The binder covers a patch of β-strands and neighbouring loops on an ArnR1-like winged helix-turn-helix domain-containing protein from Listeria. It is a nanobody of 124 residues. Nothing here was tested at the bench: all structures and effects on binding are computed.

Target sequence: MINKEFVKEKLCALTLLKQLNEKYLSFERIRVDPPRSLSVYDIKQVAYILDTFVTYGIVIFEVEGQDRVYYLTSLGKRLIQKVHQRQ

Starting nanobody: QVQLVESGGGLVQAGGSLRLSCAASRRLSDEWAMAWFRQAPGKEREFVAKIVLIGDRTTYGDSVKGRFTISRDKGKNTVYLQMDSLKPEDTAVYYCAARVVRSYTSGEEAYDYWGQGTQVTVSS

Structure prediction before any mutation:
Amino acid sequence: MINKEFVKEKLCALTLLKQLNEKYLSFERIRVDPPRSLSVYDIKQVAYILDTFVTYGIVIFEVEGQDRVYYLTSLGKRLIQKVHQRQ
Amino acid sequence: QVQLVESGGGLVQAGGSLRLSCAASRRLSDEWAMAWFRQAPGKEREFVAKIVLIGDRTTYGDSVKGRFTISRDKGKNTVYLQMDSLKPEDTAVYYCAARVVRSYTSGEEAYDYWGQGTQVTVSS
Repeated sequence: MINKEFVKEKLCALTLLKQLNEKYLSFERIRVDPPRSLSVYDIKQVAYILDTFVTYGIVIFEVEGQDRVYYLTSLGKRLIQKVHQRQ
Repeated sequence: QVQLVESGGGLVQAGGSLRLSCAASRRLSDEWAMAWFRQAPGKEREFVAKIVLIGDRTTYGDSVKGRFTISRDKGKNTVYLQMDSLKPEDTAVYYCAARVVRSYTSGEEAYDYWGQGTQVTVSS
């Protein structure tokens, strides 16, 4: 039996990477008016995964007032490209 | 090491326009931000505009919103500041600055590289 929390976490992470690969993400925008693909995930889980991506250099952010704006790094882009090519 | 050189400053009448350029000594990766700051005599340096090269996200100071536009030329290592509807209050030395984007750092103190500045003077 697959751990449902692990699968949900993985799906959230992949969704965030897909969104970041298209456009930077405002955390306040996600919190207030999430895109449909992210609306099913708890905001605390989203924050945790983004912080994990920052720790591993996949994502960076800047603070703008009370908001954090997240960007996919060159490393993050290369990792997404590698996964895509394996399919 | 990055060197920044501003150009395009000068004297202009109120209501007029100027375009500032900032050339970087080498191509900057998407993980960089470039910004314009300005300093009028006797005042603290003021944030004007920023562009984060990942996605070309732009941010403006409140005093210049709607009048100034920051942009870049991806092929030439150059950032521009288009200044429209200039006012005498826009008179200042304009500085180009650059930094690697780092988590949680965003103020003037976060910028590691600075140009020498270009004077903009707006007459009434």

The target's strands contribute Ile60 through Glu64, Val69, Tyr71 and Leu72, and its loops add Tyr24, Gly65 and Thr73. Numbering runs sequentially along each chain and follows no antibody scheme. Every replacement is in the binder, and each mutant is compared with the baseline, the best design up to that point.

## Mutant 1

Val52 to Thr in CDR2 comes with Ser103 to Ala in CDR3. The starting design has no reliable placement on the target, so neither old residue has known contacts. The pair is predicted to be advantageous and becomes the baseline. Thr52 hydrogen-bonds to target Glu62 and rests against it and Tyr71, while Ala103 meets target Phe61. Threonine adds a hydroxyl to a valine-like shape, which plausibly suits an acid beside a ring, though either replacement could contribute.

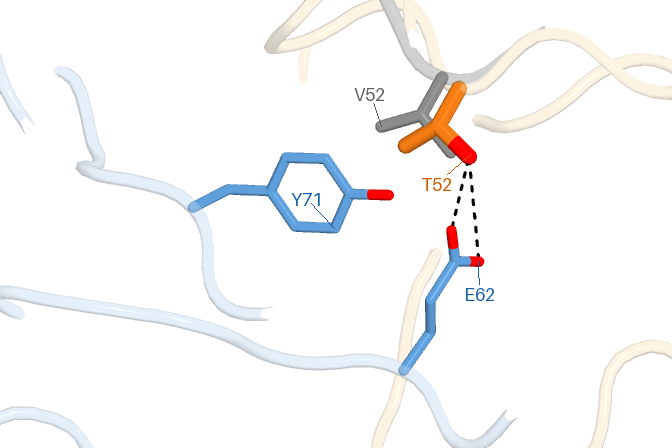
Val52 to Thr, with the old side chain gray, the new one orange, and target Glu62 and Tyr71 blue. The close-ups each come from a single predicted structure, whose polar contacts are dashed; the text goes by what most predictions agree on, which may be fewer bonds.

## Mutant 2

Ile54 to Gln changes a CDR2 residue lying against target Ile60 and Tyr71. This is predicted to be damaging. The model no longer settles on a binding position, perhaps because a polar amide is a poor partner for these largely nonpolar side chains.

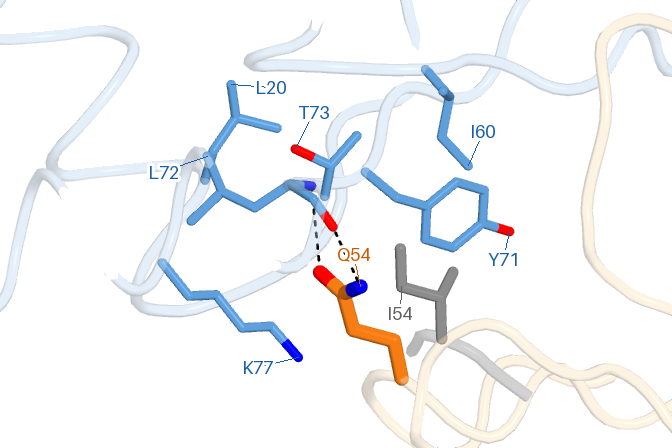
Ile54 to Gln, near target Ile60, Tyr71 and Leu72.

## Mutant 3

Gly55 to Ala is paired with Tyr104 to Gln. The glycine grazes target Tyr24 and Tyr71, and the binder's tyrosine brushes target Val63. The combination is predicted to be tolerated, and the baseline stays. Ala55 sits more fully against both target rings, while Gln104 remains marginal. There seems to be room for a methyl group, with no net benefit in this pairing.

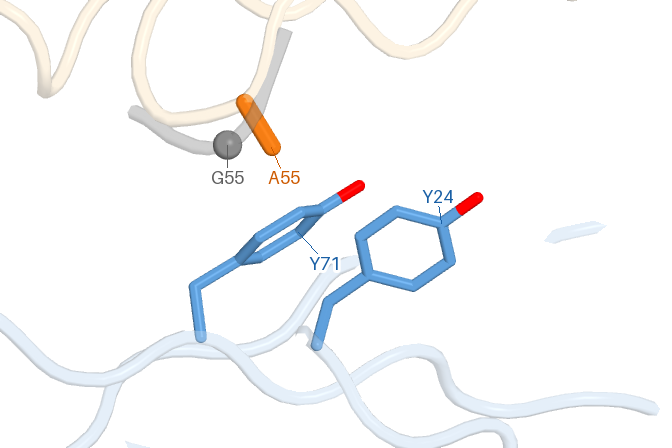
Gly55 to Ala, beside target Tyr24 and Tyr71.

## Mutant 4

Gly55 to Phe puts a ring where the binder just reaches target Tyr24 and Tyr71. The replacement is predicted to be severely damaging. No dependable complex emerges, suggesting that a space able to take alanine is too tight for phenylalanine.

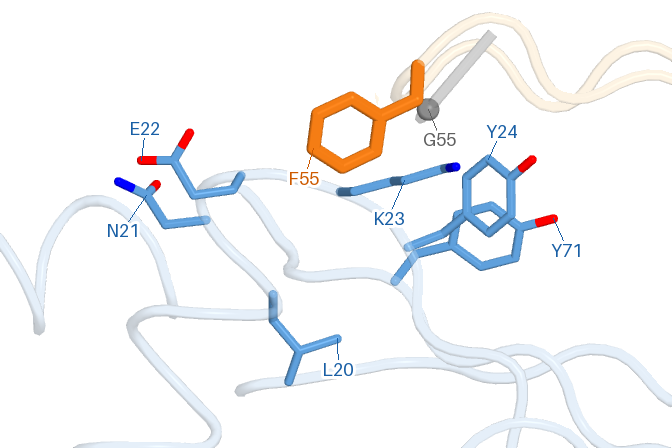
Gly55 to Phe, near target Lys23, Tyr24 and Tyr71.

## Mutant 5

Arg57 to Glu alters a CDR2 residue that lies across target Tyr24, Val69 and Tyr71 and forms a salt bridge with Glu64. The charge reversal is predicted to be highly damaging. The binder's placement becomes uncertain, probably because an attraction to target Glu64 turns into repulsion.

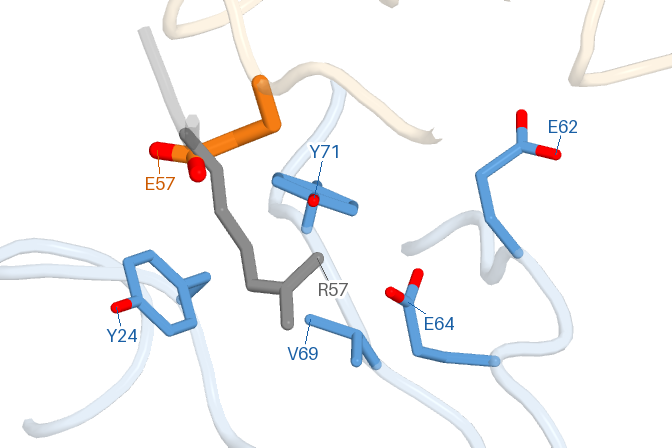
Arg57 to Glu, among target Tyr24, Glu62, Glu64, Val69 and Tyr71.

## Mutant 6

Arg57 to Tyr offers an aromatic side chain to the same target tyrosines, Val69 and Glu64. This too is predicted to be very damaging, with no trustworthy binding position. A rigid, neutral ring presumably replaces neither arginine's charge nor its flexible reach.

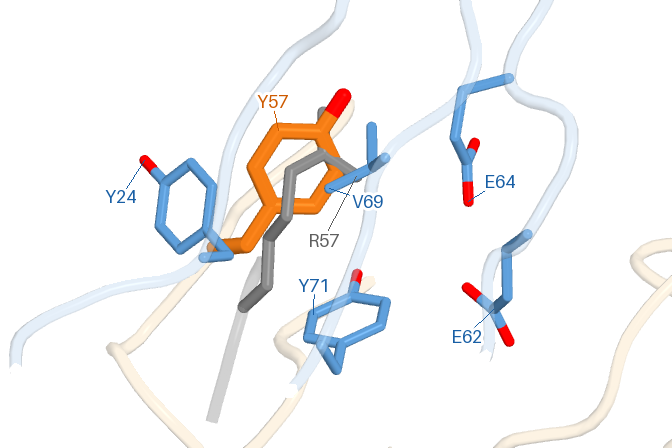
Arg57 to Tyr, with target Tyr24, Glu64, Val69 and Tyr71.

## Mutant 7

Thr105 to Phe enlarges a CDR3 residue that only skims target Val63. It is predicted to be damaging, and the model cannot place the binder with confidence. So light an original contact explains little; the ring may disturb the loop.

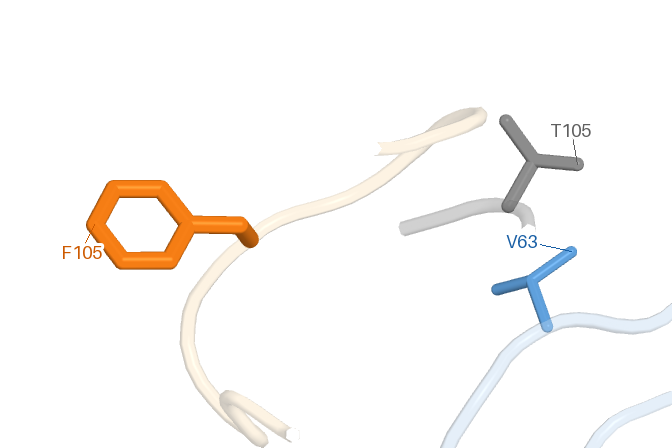
Thr105 to Phe, overlaid on the baseline's pose beside target Val63.

## Mutant 8

Thr52 to Ile removes the hydroxyl that bonds to target Glu62, at a position also touching Tyr71. The change is predicted to be damaging. As with the starting valine, no reliable complex forms, which suggests that nonpolar bulk cannot stand in for the hydrogen bond.

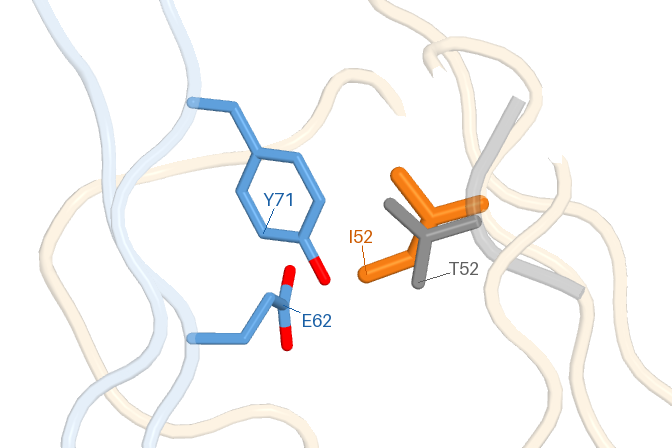
Thr52 to Ile, beside target Glu62 and Tyr71.

## Mutant 9

Arg57 to Val is combined with Thr105 to Lys. The arginine bridges to target Glu64 and covers Tyr24, Val69 and Tyr71, whereas the threonine hardly reaches Val63. Together they are predicted to be strongly damaging, leaving the binding position unresolved. Losing arginine is the likelier cause given the earlier mutants, but the lysine is not tested alone.

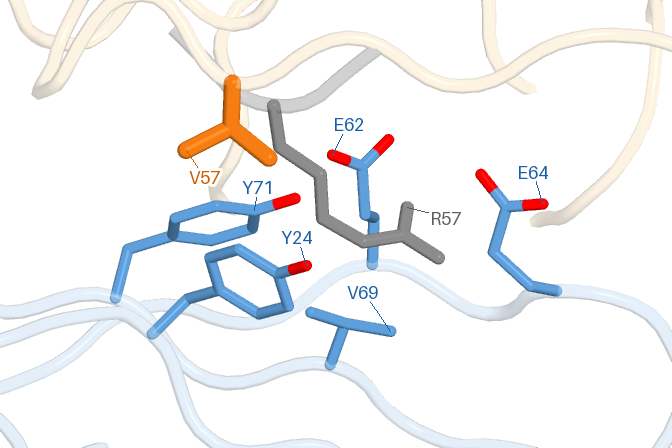
Arg57 to Val, with target Tyr24, Glu64, Val69 and Tyr71.

## Mutant 10

Val100 to Ser changes a CDR3 residue with no lasting target contact. It is predicted to be advantageous and is carried forward. Ser100 also stays clear of the target, but binder Arg102 now meets target Ile60. Binder Arg99 loses its salt bridge to target Glu62, and Ala103 leaves target Phe61. The loop may be resettling, although these contacts do not explain the gain.

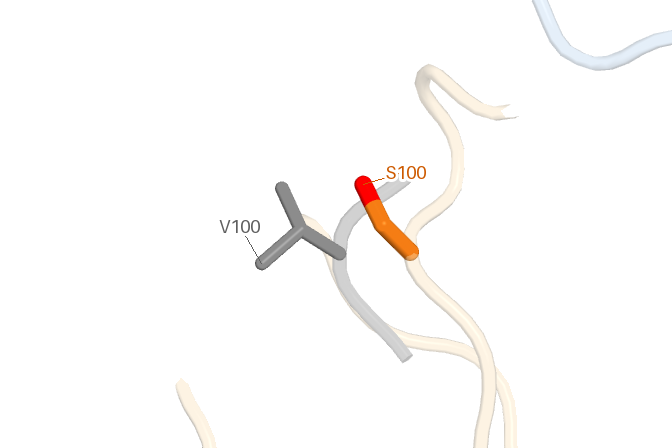
Val100 to Ser, with no target residue close enough to draw.

## Mutant 11

Thr52 to Ser trims a methyl from the residue that bonds to target Glu62 and leans on it and Tyr71. The smaller side chain is predicted to be damaging. Ser52 keeps the hydrogen bond but loses the packing, and binder Val101 parts from target Ile60. The position appears to need both methyl and hydroxyl.

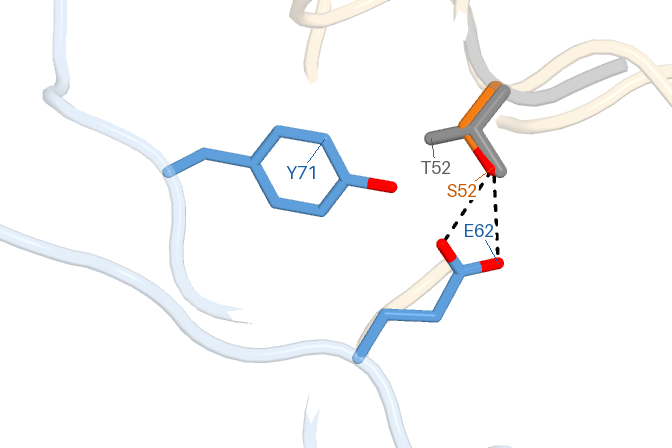
Thr52 to Ser, next to target Glu62 and Tyr71.

## Mutant 12

Thr105 to Ile accompanies Ser106 to Asn. The threonine grazes target Val63, while the serine rests on target Glu64 and hydrogen-bonds to the Gly65 backbone. The pair is predicted to be tolerated and is not kept. Asn106 preserves the backbone bond without the Glu64 contact, Ile105 makes no persistent contact, and binder Tyr104 settles against target Val63. Gains and losses may cancel.

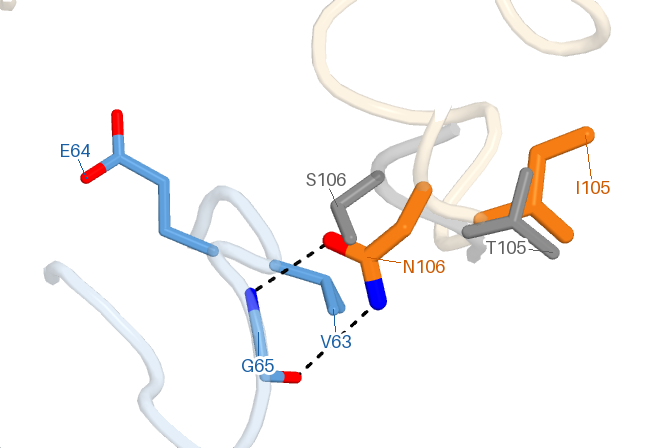
Ser106 to Asn and Thr105 to Ile, along target Val63, Glu64 and Gly65.

## Mutant 13

Gly55 to Lys and Thr105 to Tyr enlarge two residues in light contact with the target, the first at Tyr24 and Tyr71 and the second at Val63. The result is predicted to be damaging. Lys55 lies against target Lys23, bringing like charges near each other, and Tyr105 finds no stable partner. Either could be responsible, since phenylalanine fares poorly at both positions.

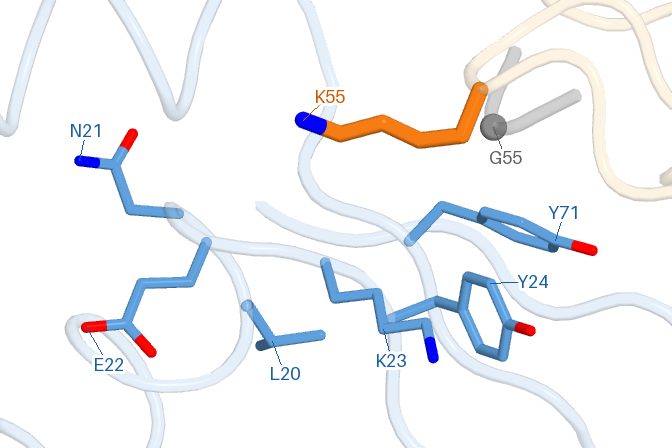
Gly55 to Lys, near target Lys23, Tyr24 and Tyr71.

## Mutant 14

Thr52 to Met and Arg57 to Thr replace the binder's hydrogen bond partner for target Glu62 and its salt bridge partner for Glu64, both of which also touch Tyr71. This mutant is predicted to be severely damaging. It has no credible placement, consistent with removing two polar anchors at once, though their shares cannot be separated.

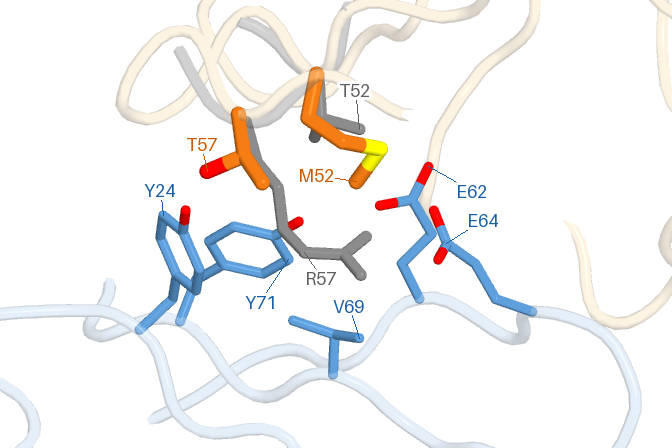
Arg57 to Thr and Thr52 to Met, overlaid on the baseline's pose near target Glu62, Glu64 and Tyr71.

## Mutant 15

Tyr104 to Ser removes a ring that, in the current baseline, rests on target Phe61. The replacement is predicted to be advantageous and joins the baseline. Ser104 merely brushes target Val63, so added contact does not account for the gain. A small residue may let CDR3 sit more comfortably.

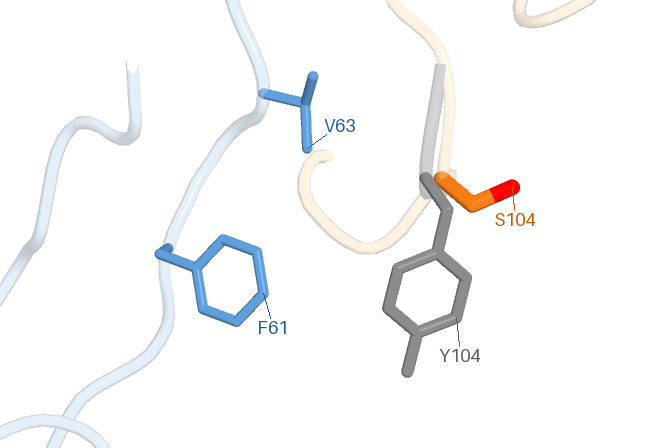
Tyr104 to Ser, near target Phe61 and Val63.

## Mutant 16

Arg57 to Met substitutes a long, neutral chain for the one spanning target Tyr24, Val69 and Tyr71 and pairing with Glu64. The swap is predicted to be damaging. Met57 retains the nonpolar contacts but lacks the salt bridge, the clearest sign that the charge itself matters.

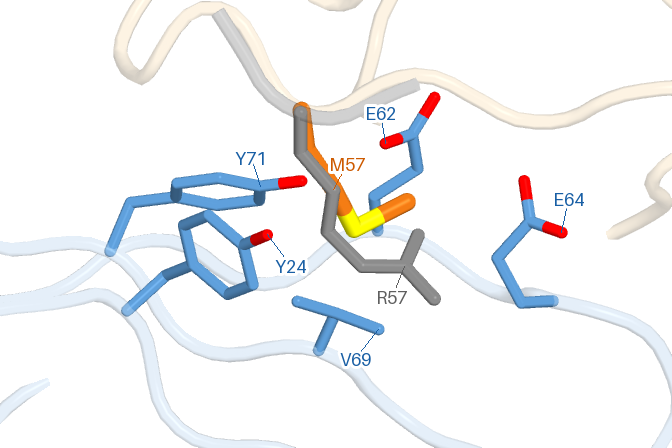
Arg57 to Met, with target Tyr24, Glu64, Val69 and Tyr71.

## Mutant 17

Ala33 to Val in CDR1 is paired with Leu53 to Phe in CDR2. The alanine just reaches target Glu62, and the leucine has no consistent target contact. Predicted to be advantageous, the pair enters the baseline. Neither position gains a contact, but binder Arg57 and Arg99 both acquire salt bridges to target Glu62. One or both larger side chains may help position the loops.

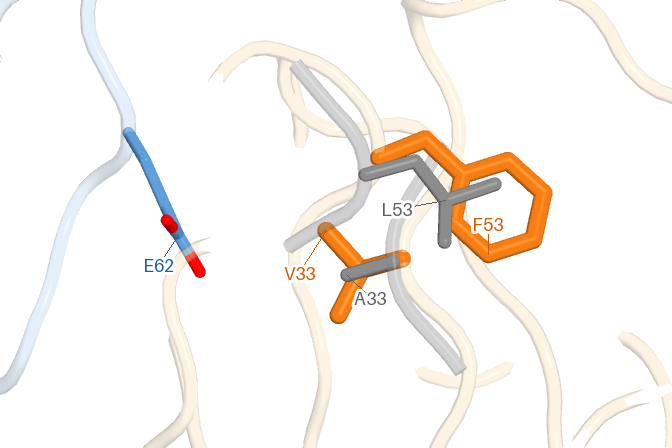
Ala33 to Val and Leu53 to Phe, with target Glu62.

## Mutant 18

Ile54 to Phe comes with Gly55 to Ala. The isoleucine now rests on target Tyr71, and the glycine skims target Tyr24 and Tyr71. The combination is predicted to be damaging. Phe54 touches target Ile60 and Tyr71, and Ala55 meets Tyr24, so extra contact does not ensure a better design. Alanine's earlier tolerance casts suspicion on the ring, but that was in a different background.

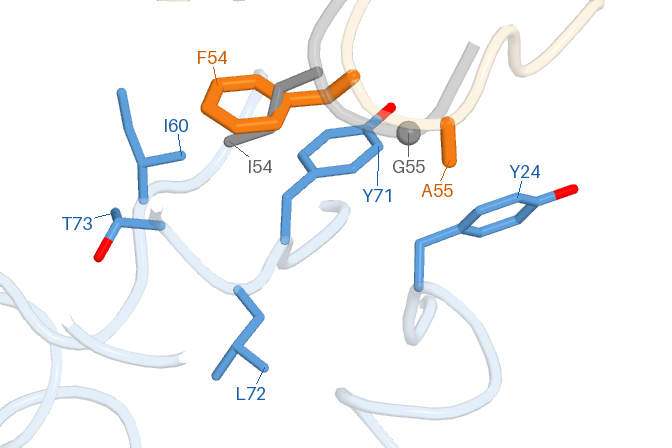
Ile54 to Phe and Gly55 to Ala, near target Tyr24, Ile60 and Tyr71.

## The design and its target

Mutant 17 is the best overall, carrying Ala33 to Val, Val52 to Thr, Leu53 to Phe, Val100 to Ser, Ser103 to Ala and Tyr104 to Ser. It is predicted to be far better than the start, with a confidently modelled interface.

Final nanobody: QVQLVESGGGLVQAGGSLRLSCAASRRLSDEWVMAWFRQAPGKEREFVAKITFIGDRTTYGDSVKGRFTISRDKGKNTVYLQMDSLKPEDTAVYYCAARSVRASTSGEEAYDYWGQGTQVTVSS

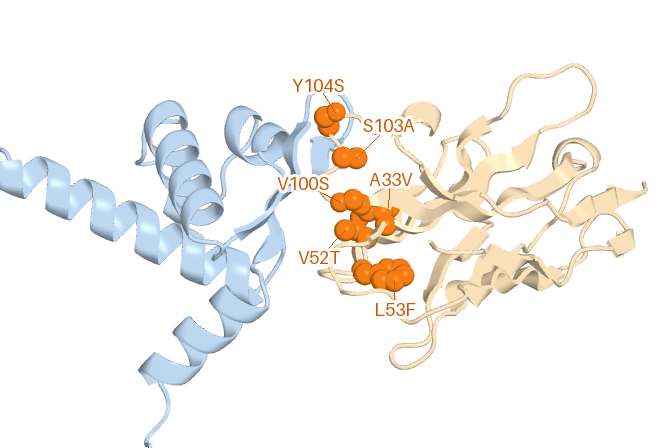
The whole final complex, with the target pale blue, the binder pale orange and side chains that differ from the start as orange spheres.

The predictions favor positive charges and hydrogen bond donors around target Glu62 and Glu64. Binder position 57 needs arginine, which pairs with both acids while covering target Tyr24, Val69 and Tyr71. Position 52 prefers threonine, with both its hydroxyl and its methyl. Binder Lys50, Thr59 and Arg99 complete this polar network, though they are never varied.

Around that core, the predictions favor isoleucine at binder position 54 against target Tyr71, glycine or perhaps alanine at 55, and serine at 100 and 104. Binder Glu31, Val101 and Arg102 cover target Ile60, and the small, polar Ser106 bonds to the target's Gly65 backbone. The replacements to avoid are those that remove or reverse the charge at 57, drop the hydroxyl or methyl at 52, put a polar amide at 54, or add bulk at 55 or a ring at 105.